Scientist: The target is a membrane lipoprotein lipid attachment site-containing protein from Serratia: MRKIILAIVATAIFSGCTTGQLENQKPIFSSHSNKSPEKYTKCLAPKWQDINSTASVIETENGFRITTQGLGALSMATIEPDGAGGSNVNVYAVSRGFNNLWERDAKGCL

The starting antibody Fv, numbered sequentially along each chain, is: VH: QVQLLESGAVLARPGTSVKISCKASGFTFTNYSFHWVKQRPGQGLEWIGGNDPFDGETMYDPKFQGRVTITADTSTSTVFMELSSLRSEDTAVYYCARGFNGIVDYWGQGTLVTVSS VL: DIQMTQSPSSLSASVGDRVTITCKASQDVGVDLSWYQQKPEKAPKSLIYYAKYLMDGVPSRFSGSGSGTDYTLTISSLQPEDFATYYCLQTEFNSYTFGGGTKVEIK

Predicted starting complex, target first:
Amino acid sequence: MRKIILAIVATAIFSGCTTGQLENQKPIFSSHSNKSPEKYTKCLAPKWQDINSTASVIETENGFRITTQGLGALSMATIEPDGAGGSNVNVYAVSRGFNNLWERDAKGCL
Amino acid sequence: QVQLLESGAVLARPGTSVKISCKASGFTFTNYSFHWVKQRPGQGLEWIGGNDPFDGETMYDPKFQGRVTITADTSTSTVFMELSSLRSEDTAVYYCARGFNGIVDYWGQGTLVTVSS
Amino acid sequence: DIQMTQSPSSLSASVGDRVTITCKASQDVGVDLSWYQQKPEKAPKSLIYYAKYLMDGVPSRFSGSGSGTDYTLTISSLQPEDFATYYCLQTEFNSYTFGGGTKVEIK
Repeated sequence: MRKIILAIVATAIFSGCTTGQLENQKPIFSSHSNKSPEKYTKCLAPKWQDINSTASVIETENGFRITTQGLGALSMATIEPDGAGGSNVNVYAVSRGFNNLWERDAKGCL
Repeated sequence: QVQLLESGAVLARPGTSVKISCKASGFTFTNYSFHWVKQRPGQGLEWIGGNDPFDGETMYDPKFQGRVTITADTSTSTVFMELSSLRSEDTAVYYCARGFNGIVDYWGQGTLVTVSS
Repeated sequence: DIQMTQSPSSLSASVGDRVTITCKASQDVGVDLSWYQQKPEKAPKSLIYYAKYLMDGVPSRFSGSGSGTDYTLTISSLQPEDFATYYCLQTEFNSYTFGGGTKVEIK
């Protein structure tokens, strides 16, 4: 099973100074989806890539993670199984202001 | 190519209204918010308000609330600002700007509004 | 509701000088602080977003720093094209606020 091919490049980019800071913050968006983690991720990842072309997907043991980067992490989503075929979705971002596109796209994929 | 093209200069009388426009091209209109910014001659920048065309959410600085209306027309990719009960201190250049996620990245060329007695 | 106090309001400097401009917010604005350059009769140009990230095409002599309520724009070696007015903007809340501006003039 080959699940971590992109992790080396993503880790070098995302192991910078801000990924841990985002994970320690309260999510800007938390919700449930009836979509499986894979189906939800297939919806959200292209939408985030349209906002910022650095959007990348890492498959983890607990589901999927989507991140975007500037000089550090700008946004992150965790998409994990809910135990019933759906997903628990959490979104983190450095900005919380008006017109938050990370959150809007996450809502649109539920 | 991202472009914000504002309407032409306006000469108005005190007590009247003005409506100016900002036409967007080169990007998906509903993915961004649009903001209006006032600059009086020789003065600083002042945020008036913003509109998100996706859901119509609109925010105003309290200083302008009640006199300003910001709207968007998704069919023409155009944002409008209407300012009523014009006064001499409304003489300014009015910029439209594009934003998302707390970032304001592109600006229109500015519209001069002159209010003369 | 939120106030942005920008300092100084003006300064005179020579080419090659290190220039420092500050913004102080009345409340914590986190990373939602940006910097703009404006030349006479031109629209503002975006320089820095999220306190410290340079917009594409902005020279590396520009840098931003700070968090919470205290933010700084630095020009490490002033160039002739850098004589302009500089503004900070907070975008953390649903009412955006510009600083008062800093005019950088040739000495």

Colleague: Every structure and binding outcome here comes from prediction, and nothing is measured.

Scientist: What does light-chain D32N/K52N do?

Colleague: Computed binding goes up. Light-chain Asp32 hydrogen-bonds to target Ser95, whereas neutral Asn bonds to the backbone of target Val94. Light-chain position 52 only grazes target Leu71 either way, but neighboring Tyr53 gains a hydrogen bond to that leucine's backbone. Both swaps carry forward, with neither isolated as the cause.

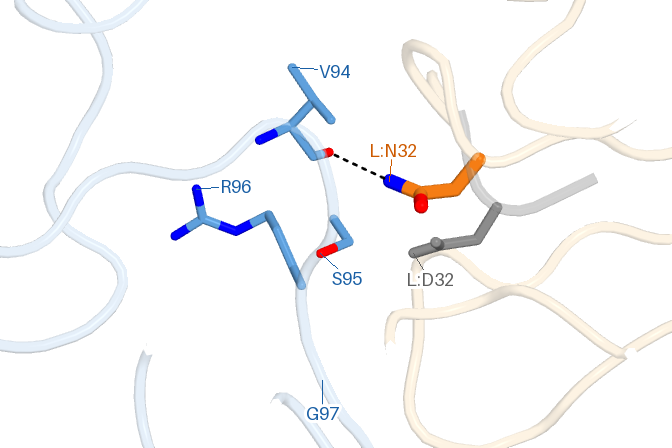
Light-chain D32N near target Val94, Ser95 and Arg96, with the old side chain gray, the new one orange and target residues blue. In every panel, a dashed line is a polar contact in that particular model; only those that persist from model to model count as bonds in the text.

Scientist: And heavy-chain F100R/N101S on top of that?

Colleague: It is predicted to bind much more weakly. Heavy-chain Phe100 and Asn101 both rest against target Leu101 beforehand, and Asn101 hydrogen-bonds to the target backbone. The mutant has no reliable pose, so there are no new contacts to explain the drop.

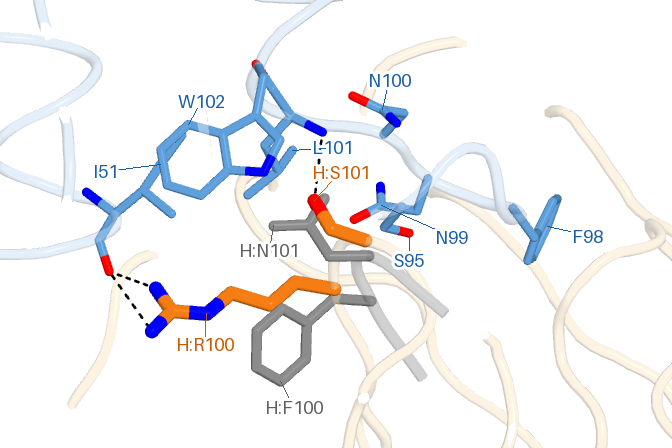
Heavy-chain F100R/N101S near target Asn99, Asn100 and Leu101.

Scientist: What about light-chain Y50F/N94K?

Colleague: That is expected to enhance affinity, and becomes the best design so far. The pose shifts. Without its hydroxyl, the light-chain ring at 50 keeps target Ser95 and trades Leu74 for Gly72. Light-chain Asn94 bonds to the backbone of target Phe98, while Lys packs against Gly97 and Phe98, plausibly using its long hydrocarbon stem. Heavy-chain Trp47 also reaches target Phe98, and heavy-chain Asp55 forms a salt bridge with target Lys107.

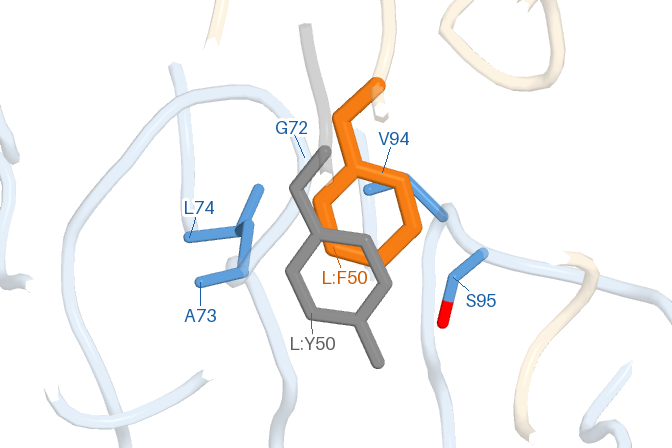
Light-chain Y50F near target Gly72, Leu74 and Ser95.

Scientist: How does heavy-chain D105E with light-chain Y53G fare?

Colleague: Computed binding goes down sharply, and no dependable pose emerges. Heavy-chain Asp105 hardly reaches target Ile4, but light-chain Tyr53 lies against target Val9 and bonds to the Leu71 backbone. Glycine removes that whole side chain, making it the likelier culprit.

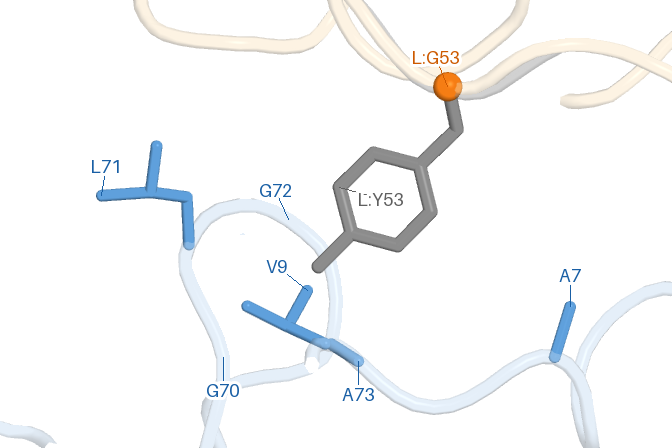
Light-chain Y53G, laid onto the earlier design's pose, near target Val9, Gly70 and Leu71.

Scientist: Take heavy-chain D52N/F54L/M59S with light-chain E92D.

Colleague: The combination is computed to be strongly unfavorable. Heavy-chain Asp52 makes hydrogen bonds to target Asn99, which Asn only brushes in the shifted pose. Heavy-chain Leu54 and Ser59, though smaller, still touch target Arg104 and Phe98 respectively, and light-chain Asp92 retains the salt bridge to target Arg96. The lost hydrogen bonds may matter most.

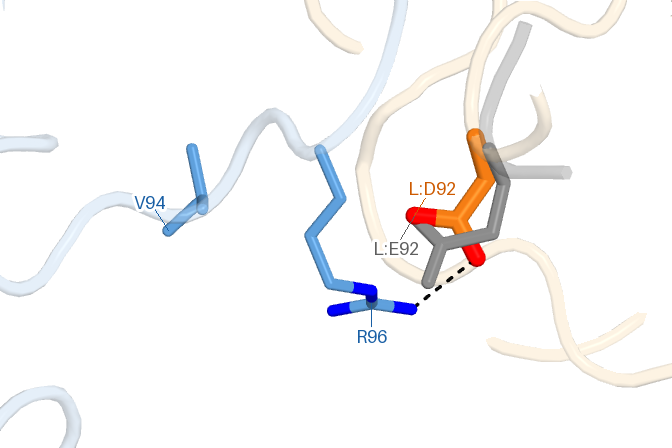
Light-chain E92D near target Val94 and Arg96.

Scientist: What happens with heavy-chain F100L/G102S?

Colleague: Predicted binding is far weaker. In the best design so far, heavy-chain Phe100 contacts target Ile4, Ile5, Asn99 and Leu101, and heavy-chain Gly102 pairs backbone to backbone with target Arg96. Leucine offers less surface and serine restricts the loop, but without a trustworthy pose, neither explanation can be checked.

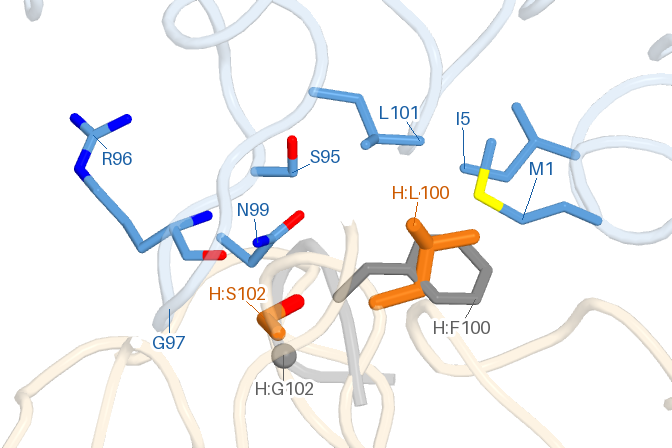
Heavy-chain F100L/G102S, laid onto the earlier design's pose, near target Ile5, Arg96 and Leu101.

Scientist: And heavy-chain E57M/G99S/F100I/N101S?

Colleague: These swaps are expected to reduce affinity greatly. Heavy-chain Glu57 leans on target Phe98, and heavy-chain Gly99 skims target Asn99. The mutant also replaces heavy-chain Phe100, with its broad packing, and Asn101, which bonds to target Ser95, Phe98, Asn99 and Leu101. Its placement is too uncertain to apportion blame.

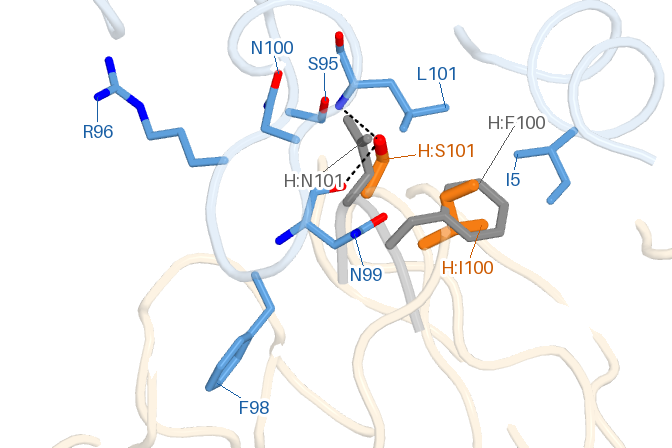
Heavy-chain F100I/N101S near target Ile5, Phe98, Asn99 and Leu101.

Scientist: What of heavy-chain Y32F/D52Y with light-chain F50L/Y96F?

Colleague: Computed binding goes down steeply, with no credible pose. Heavy-chain Tyr32 touches target Met1, and light-chain Phe50 touches target Gly72 and Ser95. The other swaps alter hydrogen-bonding residues: a bulky ring replaces heavy-chain Asp52 beside target Asn99, and light-chain Tyr96, which bonds to the backbone of target Phe98, loses its hydroxyl. Either might be costly.

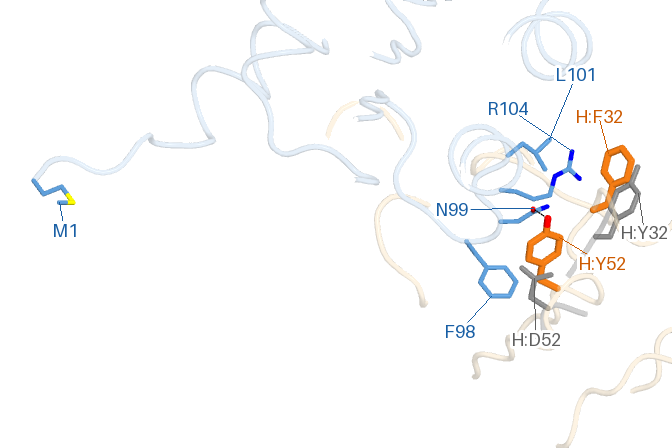
Heavy-chain Y32F/D52Y near target Met1, Asn99 and Arg104.

Scientist: How about light-chain Y53L/E92S?

Colleague: The mutant is predicted to bind far more weakly. The pose moves, and light-chain Leu53 packs against target Leu71 without tyrosine's hydrogen bond. Light-chain Ser92, short and uncharged, loses glutamate's salt bridge and scarcely reaches target Arg96. Both positions give something up, so either could account for it.

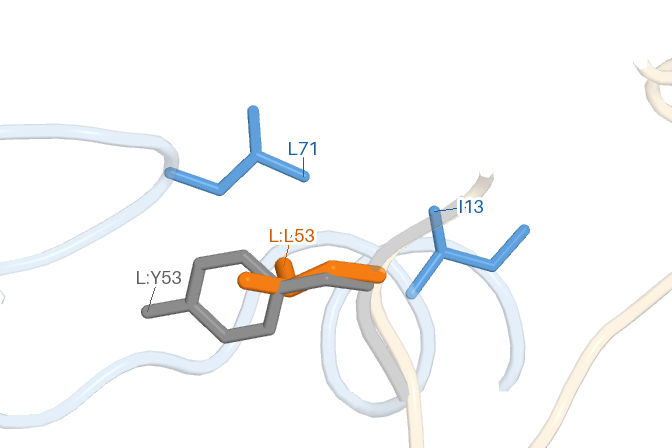
Light-chain Y53L near target Ile13 and Leu71, with the old binder laid onto the new pose.

Scientist: And heavy-chain F100S with light-chain N32D?

Colleague: That pair is computed to be very unfavorable. Heavy-chain Ser100 makes only glancing contacts where Phe packs broadly. Light-chain Asp32 returns to target Ser95, giving up asparagine's bonds to the target backbone at Val94 and Arg96. That makes chemical sense, since a charged aspartate cannot donate hydrogen bonds to backbone carbonyls.

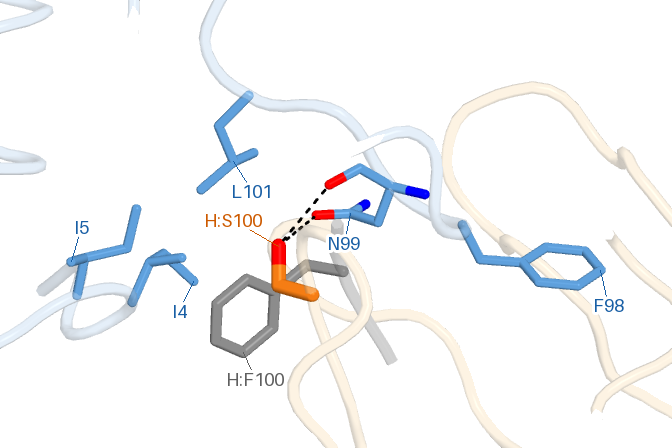
Heavy-chain F100S near target Ile4, Ile5, Asn99 and Leu101.

Scientist: What does heavy-chain D55R with light-chain Y53D give?

Colleague: A large expected reduction in affinity, and no settled pose. Heavy-chain Asp55 pairs with target Lys107, which arginine could repel. Light-chain Asp53 puts a charge where a ring meets target Val9 and Leu71. Both are plausible liabilities.

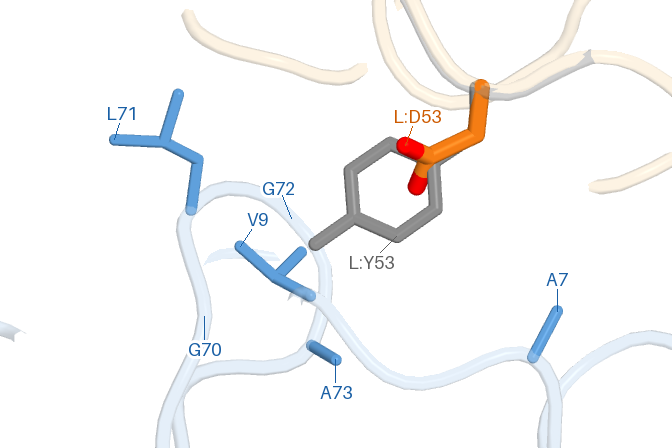
Light-chain Y53D, laid onto the earlier design's pose, near target Val9, Gly70 and Leu71.

Scientist: What about light-chain F50Y/Y53F?

Colleague: Computed binding goes down a long way. In a shifted pose, light-chain Tyr50 meets target Leu74 instead of Gly72 and Ser95. Light-chain Phe53 packs against target Gly70 and Leu71 but has no hydroxyl for hydrogen bonding. The salt bridge from heavy-chain Asp55 to target Lys107 also disappears, so moving one hydroxyl seems to affect distant contacts.

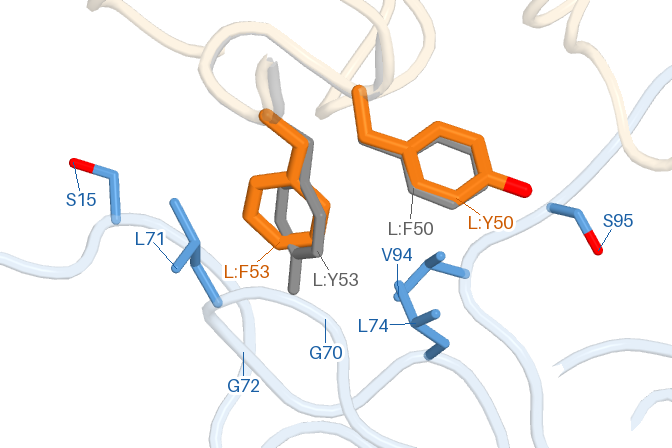
Light-chain F50Y/Y53F near target Gly70, Leu71 and Leu74, with the old binder laid onto the new pose.

Scientist: And heavy-chain F100R with light-chain N32I/Y53F/E92R?

Colleague: This mutant is predicted to bind more tightly and becomes the best design so far. The pose shifts, and light-chain Arg92 exchanges the salt bridge to target Arg96 for backbone hydrogen bonds with Val94, Arg96 and Gly97. Light-chain Ile32 replaces hydrogen bonds with packing on target Val94 and Ser95, and light-chain Phe53 settles against target Asn52, Thr54 and Gly70. Heavy-chain Arg100 keeps only target Leu101, while heavy-chain Asp52 gains a salt bridge to target Arg104. Heavy-chain F100R and light-chain Y53F each appear in an earlier, weaker mutant, so their effects probably depend on the accompanying swaps.

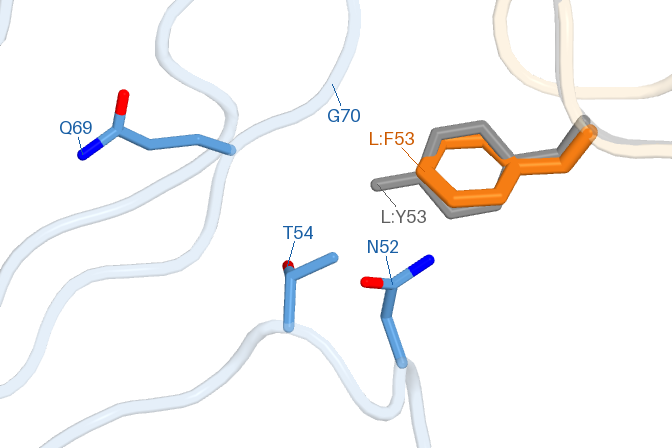
Light-chain Y53F near target Asn52, Thr54 and Gly70, with the old binder laid onto the new pose.

Scientist: How does heavy-chain T58V/N101M with light-chain A51Y/F93Q do?

Colleague: It is expected to reduce affinity considerably. Heavy-chain Met101 still packs against target Leu101 and Trp102, but lacks asparagine's hydrogen bond to the Leu101 backbone. The other three positions have marginal contact at most, before and after. The pose also shifts, bringing heavy-chain Arg100 near target Arg104, where like charges may repel.

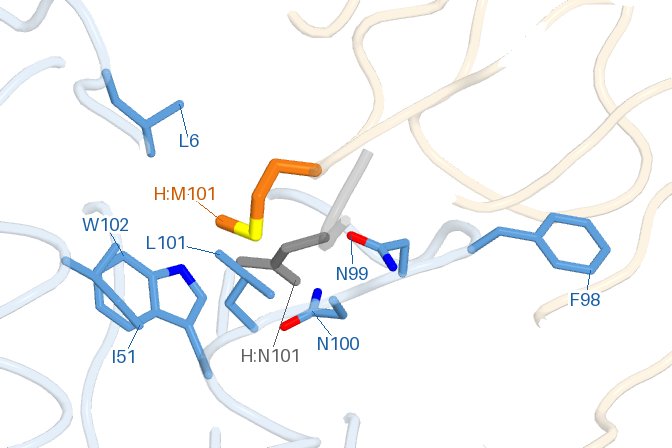
Heavy-chain N101M near target Asn99, Leu101 and Trp102.

Scientist: And heavy-chain N101S/G102S?

Colleague: Computed binding goes up, and both swaps are kept. Heavy-chain Ser101 loses contact with target Trp102 but preserves asparagine's hydrogen bonds to target Asn99 and Leu101. Heavy-chain Gly102 only grazes target Phe98, whereas Ser pairs with its backbone and bonds to target Ser95. Light-chain Tyr96 regains its bond to target Phe98 too. Both serines occur in earlier, weaker mutants, so the benefit probably relies on this pairing or this pose.

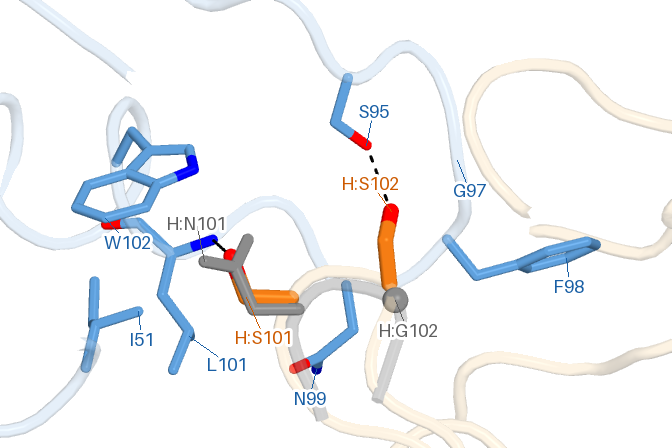
Heavy-chain N101S/G102S near target Ser95, Phe98, Asn99 and Leu101.

Scientist: Which design is best overall?

Colleague: That last mutant, which has a confidently modelled interface and is predicted to bind much more tightly than the start. It carries heavy-chain F100R/N101S/G102S and light-chain D32I/Y50F/K52N/Y53F/E92R/N94K: VH: QVQLLESGAVLARPGTSVKISCKASGFTFTNYSFHWVKQRPGQGLEWIGGNDPFDGETMYDPKFQGRVTITADTSTSTVFMELSSLRSEDTAVYYCARGRSSIVDYWGQGTLVTVSS VL: DIQMTQSPSSLSASVGDRVTITCKASQDVGVILSWYQQKPEKAPKSLIYFANFLMDGVPSRFSGSGSGTDYTLTISSLQPEDFATYYCLQTRFKSYTFGGGTKVEIK

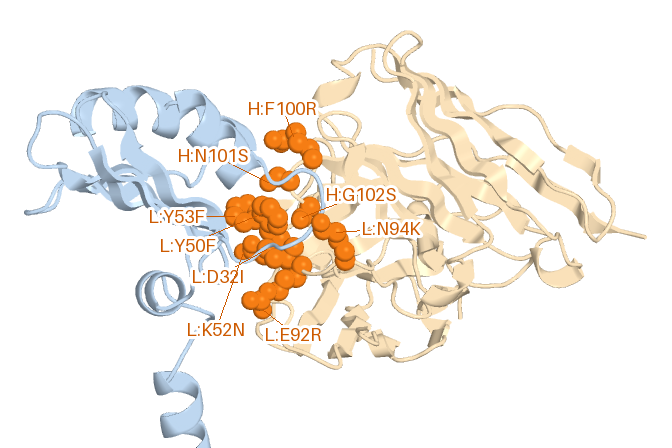
The final complex, with the target pale blue, the binder pale orange and side chains that differ from the start as orange spheres.

Scientist: So what does this target want from a binder?

Colleague: The predictions favor a close grip on the target's stretch from Val94 to Leu101. Target Phe98 is surrounded by heavy-chain Ser33, His35, Trp47 and Glu57 and light-chain Lys94 and Tyr96, a mix of rings and other packing side chains. The nearby target backbone takes hydrogen bonds from small polar residues at heavy-chain 101 and 102 and from light-chain Arg92 and Tyr96, with nonpolar light-chain Ile32 alongside.

At the edges, they favor an acid at heavy-chain 52 for target Asn99 and Arg104, and aromatic rings at light-chain 50 and 53, against target Leu74 and Trp102, and target Thr54 and Gly70, respectively. Heavy-chain 100 does best with a large side chain on target Leu101.

They argue against replacing heavy-chain Asp52, shrinking heavy-chain 100, putting a nonpolar residue at heavy-chain 101 or removing the ring at light-chain 53. Every mutant changes several residues, though, so these preferences are inferred from combinations and may change with the pose.